User: The target is the pilus assembly protein PilP from Rhodobacterales, possibly just one domain of it: MSKADKTTPPTAQTQSAATLTDKLPLNGVTLLGTVVAGQASRALIRMSNGRVQQVHLGDRLGDATIAAIEPGLIHMVRNGEAQRLAMP

The starting design is a 91-residue minibinder: SSFIDEAFEILDEGAEIILENRDEISDKDLEELAEKARKRLSKKGSKKAVYIVGLILRGAFRAFKKASKKEVEKHKKNTKKLIKRIVEEMQ

Here is the predicted structure of the unmutated complex.
């Protein structure tokens, strides 16, 4: 079930450190790819500002911690909640 | 906590089973190990914690099948750190 976003909410983002992208429901953040390789598993993420960031298990992506990396999909925990980010 | 301790025990036991049965264990068997882990965890944790820690354990088990014994021991240590951090963040 998608986030309960029945109306178009304001999409304006606070223009501070890259960590603020985690306070939005993954708006403007794109999973570009994953490599599943046990301990060396990693994901390539395009941030809302266009920068590309590589993350490994246990790394932070803003306020979220990367908990699992699967083919085309990552799982994160942010503010006590599990979140998924899938390749488009 | 008892949830974290249970998760660690499951991880250690799973690693042992996989290493001892490497030639015989299938991907289906690994999925069954992961499912049993989630059922065991569900007795001690919230649905959210069970879900995410279950995914962590599933990933580790699949990696253990392909890893040397030395790599498994390193992976177990790192997985325990991750589990502890994730569970503490969910509290």
């Amino acid at each position: 079930m998608s986030k309960a976003d029945k109306t178009t909410p304001p999409t304006a983002q606070t223009q501070s450190a890259a960590t603020l992208t985690d306070k939005l429901p993954l708006n403007g953040v794109t999973l570009l790819g994953t490599v599943v390789a046990g301990q060396a598993s990693r994901a390539l993420i395009r941030m809302s500002n266009g920068r590309v960031q590589q993350v490994h298990l246990g790394d932070r992506l803003g306020d979220a911690t990367i908990a699992a990396i699967e083919p085309g999909l990552i799982h994160m925990v942010r503010n006590g909640e599990a979140q998924r980010l899938a390749m488009p | 906590s008892s949830f974290i301790d249970e998760a660690f025990e499951i991880l250690d036991e799973g690693a042992e089973i996989i290493l001892e049965n490497r030639d015989e264990i299938s991907d289906k068997d690994l999925e069954e190990l992961a499912e049993k882990a989630r059922k065991r965890l569900s007795k001690k944790g919230s649905k959210k914690a069970v879900y995410i820690v279950g995914l962590i354990l599933r990933g580790a088990f699949r990696a253990f099948k392909k890893a040397s014994k030395k790599e498994v021991e390193k992976h177990k240590k790192n997985t325990k750190k991750l589990i502890k951090r994730i569970v503490e963040e969910m509290q």

Where do they meet?

Reply: Binder helices 3 and 4 lie across target strands bearing T65, A67, H75 and V77, bordered by charged R60, E70 and E81 and loop residues G38, Q39 and L57. All structures and binding outcomes here are computed, not measured.

User: H75E in the binder: good idea or bad idea?

Reply: Good idea; predicted affinity rises sharply. In helix 4, the histidine rests against target G38 and Q39. Glutamate keeps that contact and adds a hydrogen bond to the Q39 backbone, which plausibly anchors the loop. This mutant becomes the working design.

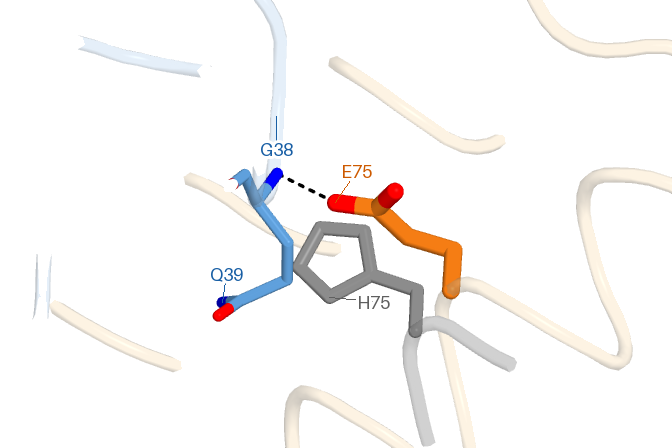
H75E beside target G38 and Q39, with the old side chain gray, the new one orange and target residues blue. Dashes in these pictures mark polar contacts in a single prediction; the text goes by what most predictions agree on, which may be fewer bonds.

User: Any binding benefit from K48F, I56N, R58M and E89S together?

Reply: None; they are a large predicted liability, with no reliable bound structure. Binder K48, R58 and E89 form salt bridges with target E81, E70 and R60, respectively, and their replacements are uncharged. That may matter, though I56N also puts a polar group near target A67.

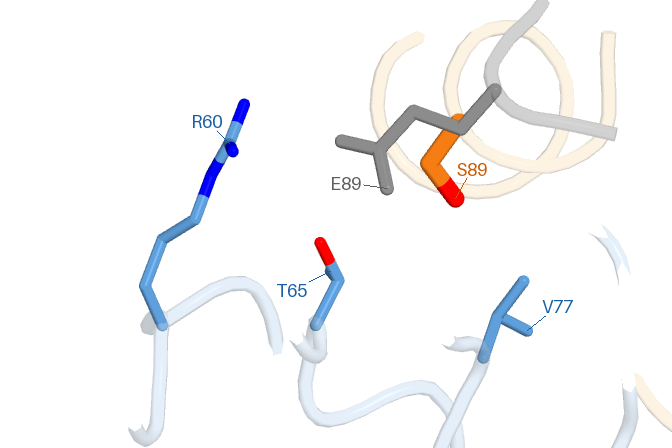
E89S with target R60, T65 and V77.

User: Can you tell me whether I86V improves or worsens binding?

Reply: It worsens predicted binding. Binder I86, in helix 4, spans target T65 and A67, while valine reaches only A67. Binder E89 also loses its packing against T65. The extra carbon seems to fill useful space, so isoleucine stays.

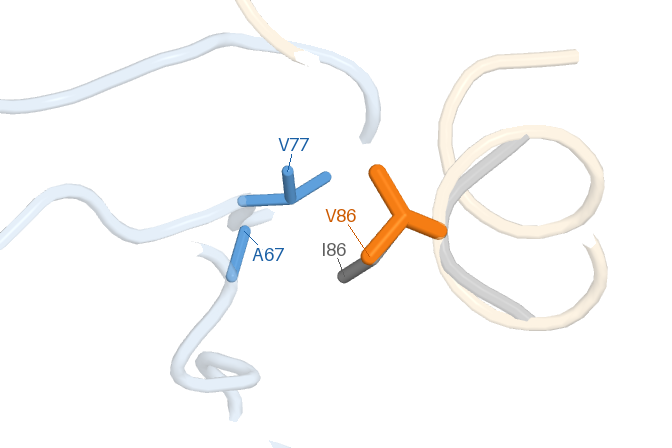
I86V with target A67 and V77, the old binder overlaid on the new pose.

User: Would you keep or drop a mutant with E75L, L82D, R85Y and E89T?

Reply: Drop it; modelled binding suffers badly, and its placement is uncertain. These helix 4 substitutions remove the side chains that hydrogen-bond to the target's Q39 and G58 backbone and pair with R60. They also put a charge where binder L82 meets hydrophobic target L57. Any could contribute.

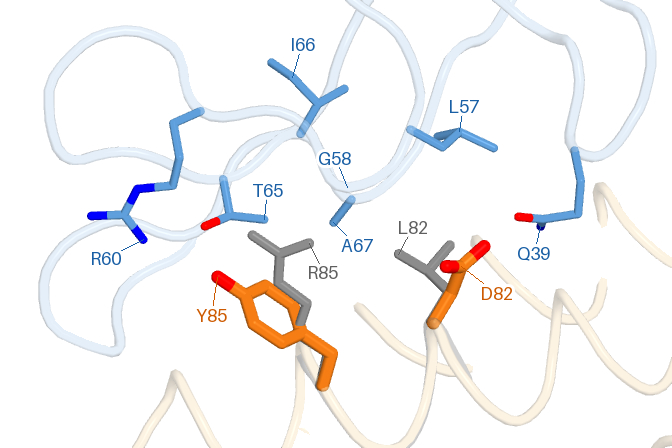
L82D and R85Y overlaid on the earlier pose, near target Q39, L57, G58 and R60.

User: Suppose I52Y, R58N, E75Q and L82R were present. Would this be a poorer binder?

Reply: Yes, much poorer by prediction, with no dependable docking. Binder I52 nestles against target V77 and A82, and L82 against L57, so bulky tyrosine and charged arginine may fit badly. The binder also gives up the charges at 58 and 75, which prevents assigning blame.

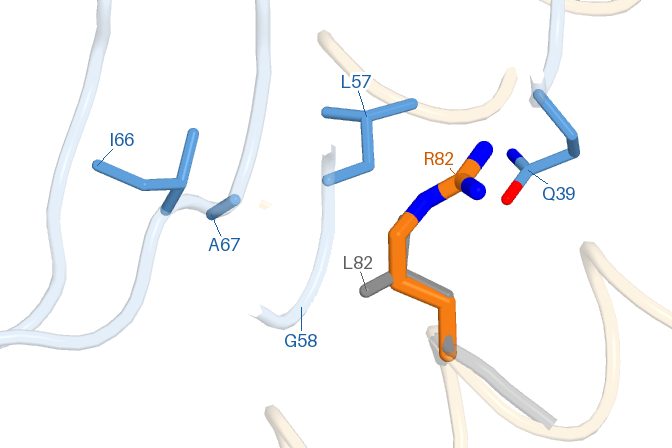
L82R overlaid on the earlier pose, near target Q39, L57 and A67.

User: K48Q, Y51I, R85Q and E89R: good idea or bad?

Reply: Bad; predicted binding drops steeply, and no trustworthy complex emerges. E89R turns the partner of target R60 into a like charge, which could repel it. The other substitutions alter binder contacts with target E81, H75 and G58, so repulsion is only one candidate.

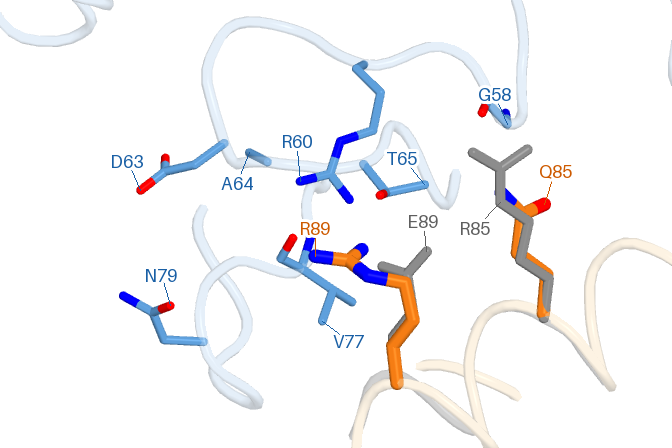
E89R and R85Q overlaid on the earlier pose, near target G58, R60 and T65.

User: Any benefit from K48N?

Reply: Yes, a predicted benefit. In helix 3, the lysine's salt bridge and packing with target E81 give way to a hydrogen bond from asparagine. Exposed salt bridges often contribute little, and a short amide may be easier to hold in place. K48N joins H75E in the working design.

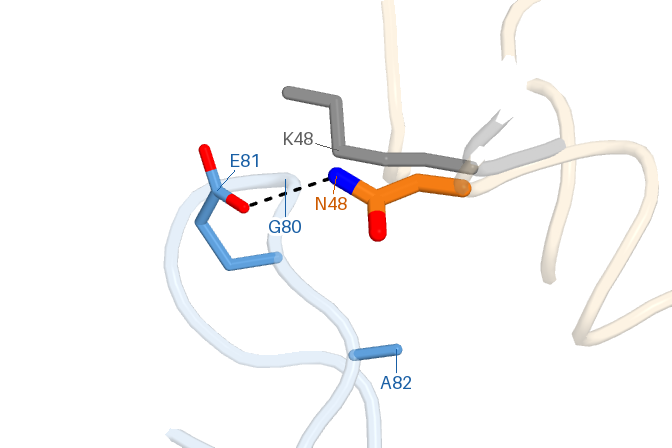
K48N with target G80, E81 and A82.

User: Does E89A improve or worsen binding?

Reply: It worsens predicted binding greatly. Near the end of helix 4, glutamate pairs with target R60 and hydrogen-bonds to T65, whereas alanine only grazes T65 and V77. Binder Y51 also loses contact with target H75. The working design appears to depend on those polar links, and keeps E89.

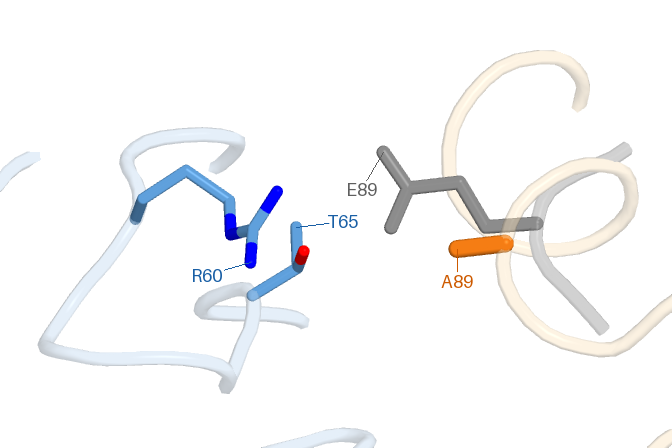
E89A with target R60 and T65.

User: Keep or drop I56L, R85I, E89L and M90E as a set?

Reply: Drop it; computed binding is far weaker, with no clear bound arrangement. Hydrophobic side chains at binder 85 and 89 cannot hydrogen-bond to target G58 and T65, while M90E brings a charge to nonpolar target V77. These possible costs, and any from I56L, cannot be separated.

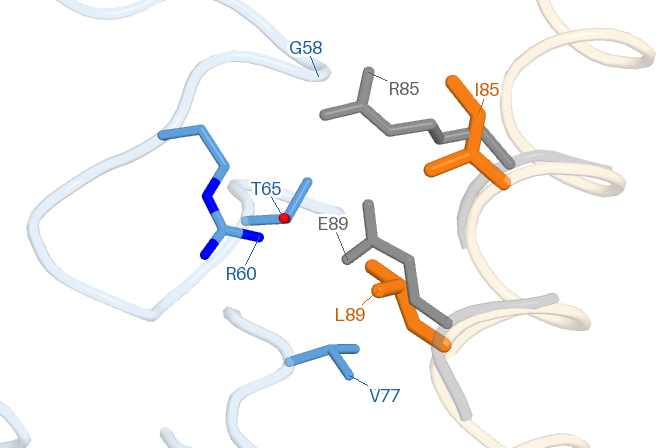
E89L and R85I overlaid on the earlier pose, near target G58, R60 and T65.

User: Would Y51F, R58T, E75Q and T79S together make a poorer binder?

Reply: Yes, a far poorer one in the prediction. Binder F51 only brushes target H75, T58 loses the salt bridge to target E70, and Q75 loses the hydrogen bond to the Q39 backbone. S79 still bonds to target Q39. Several small losses may be adding up.

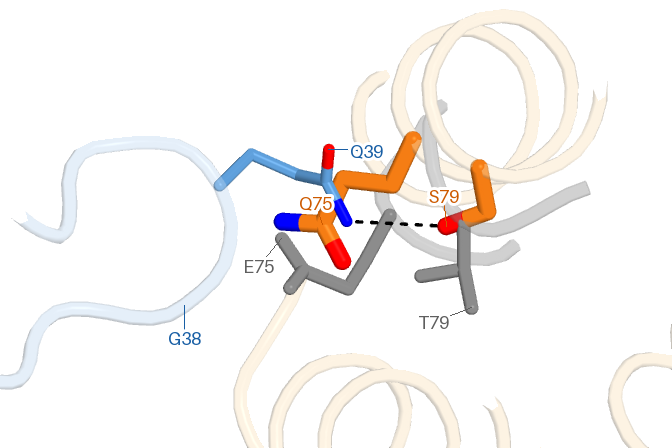
E75Q and T79S with target G38 and Q39.

User: What about I52E, A63Q, E89Q and M90A: good idea or bad?

Reply: Bad; expected affinity falls a long way, and the binder's position is unresolved. I52E places a charge by target V77 and A82, M90A shortens another partner of V77, and E89Q forfeits the salt bridge to target R60. A63Q adds bulk near target G38. No single cause is isolated.

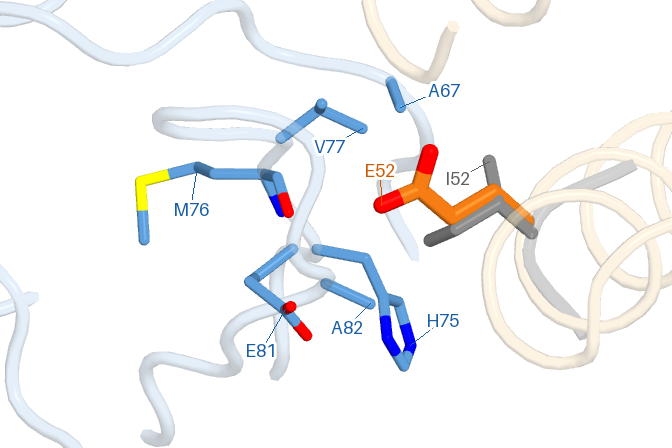
I52E overlaid on the earlier pose, near target A67, V77 and A82.

User: Any benefit from M90L?

Reply: None; it is a predicted liability. At the tip of helix 4, leucine keeps methionine's contact with target V77 and adds G80, so the contacts don't explain the decline. Perhaps the flexible, unbranched methionine fits better.

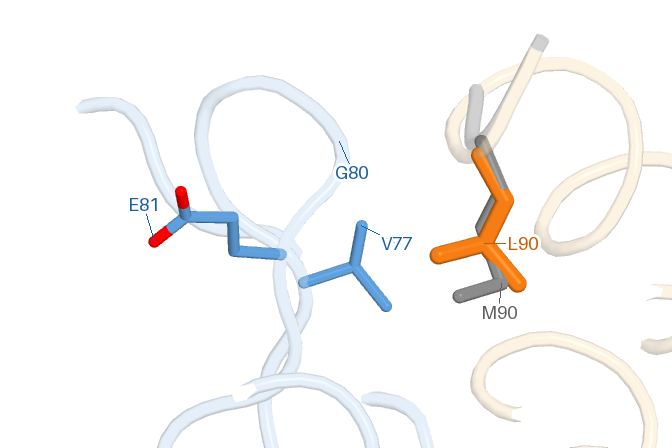
M90L with target V77 and G80, the old binder overlaid on the new pose.

User: Can you tell me whether M90A improves or worsens binding?

Reply: It worsens it considerably, according to the prediction. Alanine loses target V77 and only skims G80. Binder N48 gains a hydrogen bond to the G80 backbone, but Y51 and E89 lose packing against target H75 and T65. Covering V77 seems important, and M90 stays.

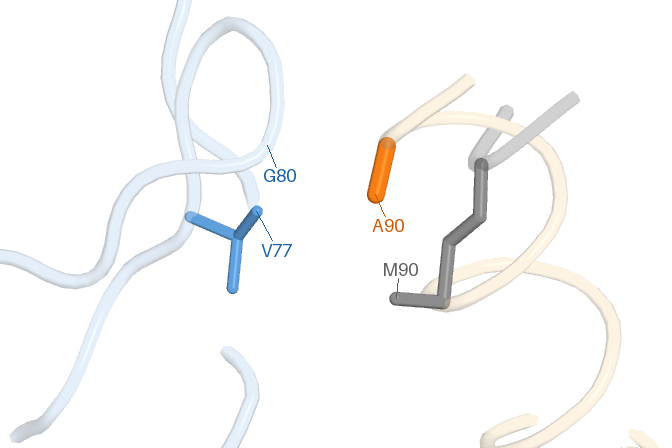
M90A with target V77 and G80.

User: Would you keep R85M or drop it?

Reply: Either way; predicted binding hardly shifts. Arginine hydrogen-bonds to the target's G58 backbone, while methionine simply lies against G58. Binder I52 gains target A67 as Y51 loses target H75. That hydrogen bond looks replaceable, but without a gain the working design retains R85.

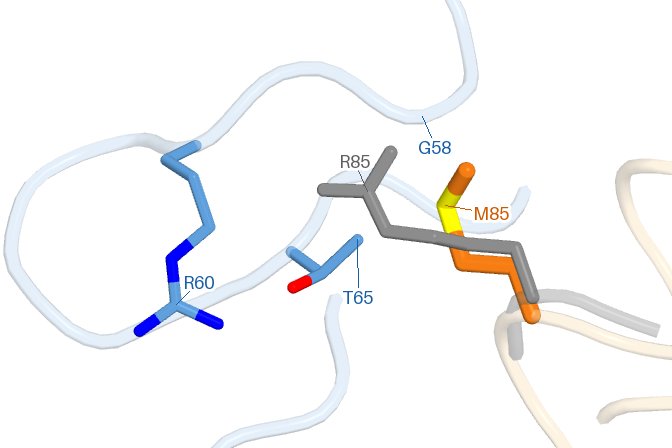
R85M with target G58, R60 and T65.

User: Suppose I4V, I52L, N78L and E89A were present. Would the binder be poorer?

Reply: No, it is predicted to be better. Binder L52 adds target A67 to V77 and A82, L78 lies against target Q39 as asparagine does, and V4, in helix 1, makes no lasting target contact. Binder N48 now packs against target E81 and hydrogen-bonds to the A82 backbone, and R85 reaches target T65.

A89 again gives up the links to target R60 and T65. Since E89A alone is so costly, the other substitutions apparently compensate, perhaps through better packing, though none can be credited individually. All four enter the working design.

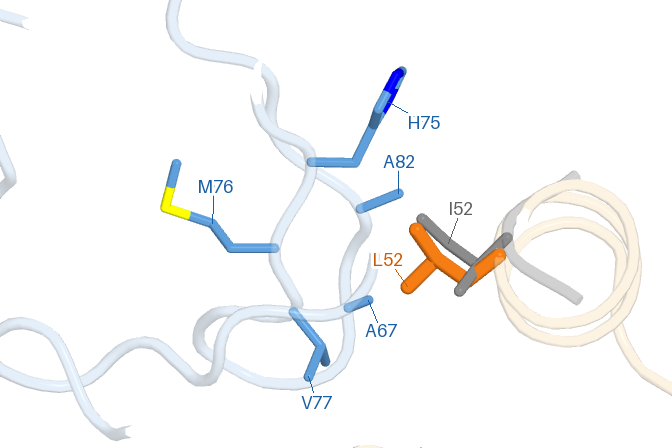
I52L with target A67, H75, V77 and A82.

User: N48E: good idea or bad?

Reply: Bad; predicted binding drops. Glutamate still touches target E81 but loses the hydrogen bond to the A82 backbone, and binder L52 slips off target V77. A carboxylate lacks asparagine's hydrogen-bond donor and may be repelled by E81. N48 stays.

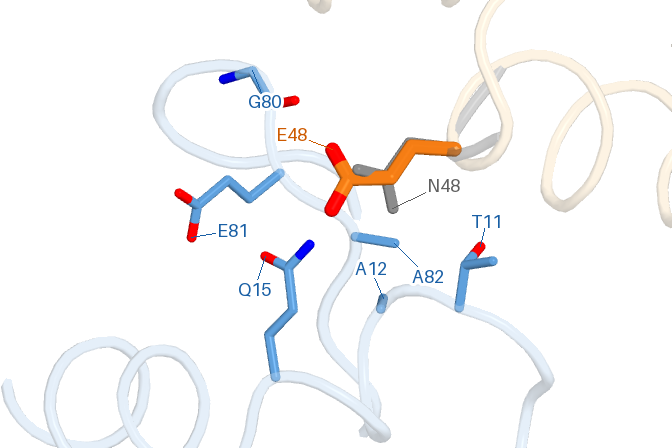
N48E with target G80, E81 and A82, the old binder overlaid on the new pose.

User: Which design is best overall?

Reply: The one carrying I4V, K48N, I52L, H75E, N78L and E89A. It has a confidently modelled interface and far better predicted binding than the start.

Its sequence is: SSFVDEAFEILDEGAEIILENRDEISDKDLEELAEKARKRLSKKGSKNAVYLVGLILRGAFRAFKKASKKEVEKEKKLTKKLIKRIVEAMQ

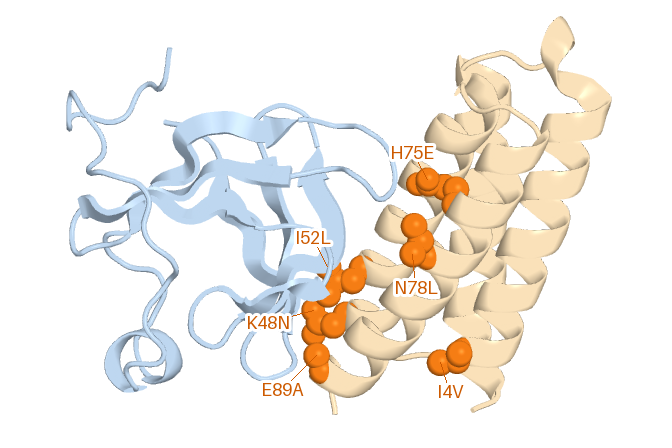
The final complex, with the target pale blue, the binder pale orange and side chains that differ from the start as orange spheres.

User: So what does this target want from a binder?

Reply: The predictions favor a hydrophobic center with polar contacts around it. Binder I86 covers target T65 and A67, and M90 covers target V77; both do better than the smaller side chains tried, and leucine is no match for M90. In the best design, binder L52 spans target A67, V77 and A82, Y51 and L55 meet target H75, and L82 meets target L57, though none of these is tested alone.

At the edges, the predictions favor glutamate at binder 75 for the target's Q39 backbone, and asparagine at 48 over lysine or glutamate beside target E81. Binder R58 pairs with target E70 and T79 bonds to Q39, while position 85 accepts arginine or methionine.

They argue against shrinking 86 or 90, placing an acid at 48, and removing E89 without compensating changes. Charges at 52, 82 or 90 also look risky, although that evidence comes only from combined substitutions.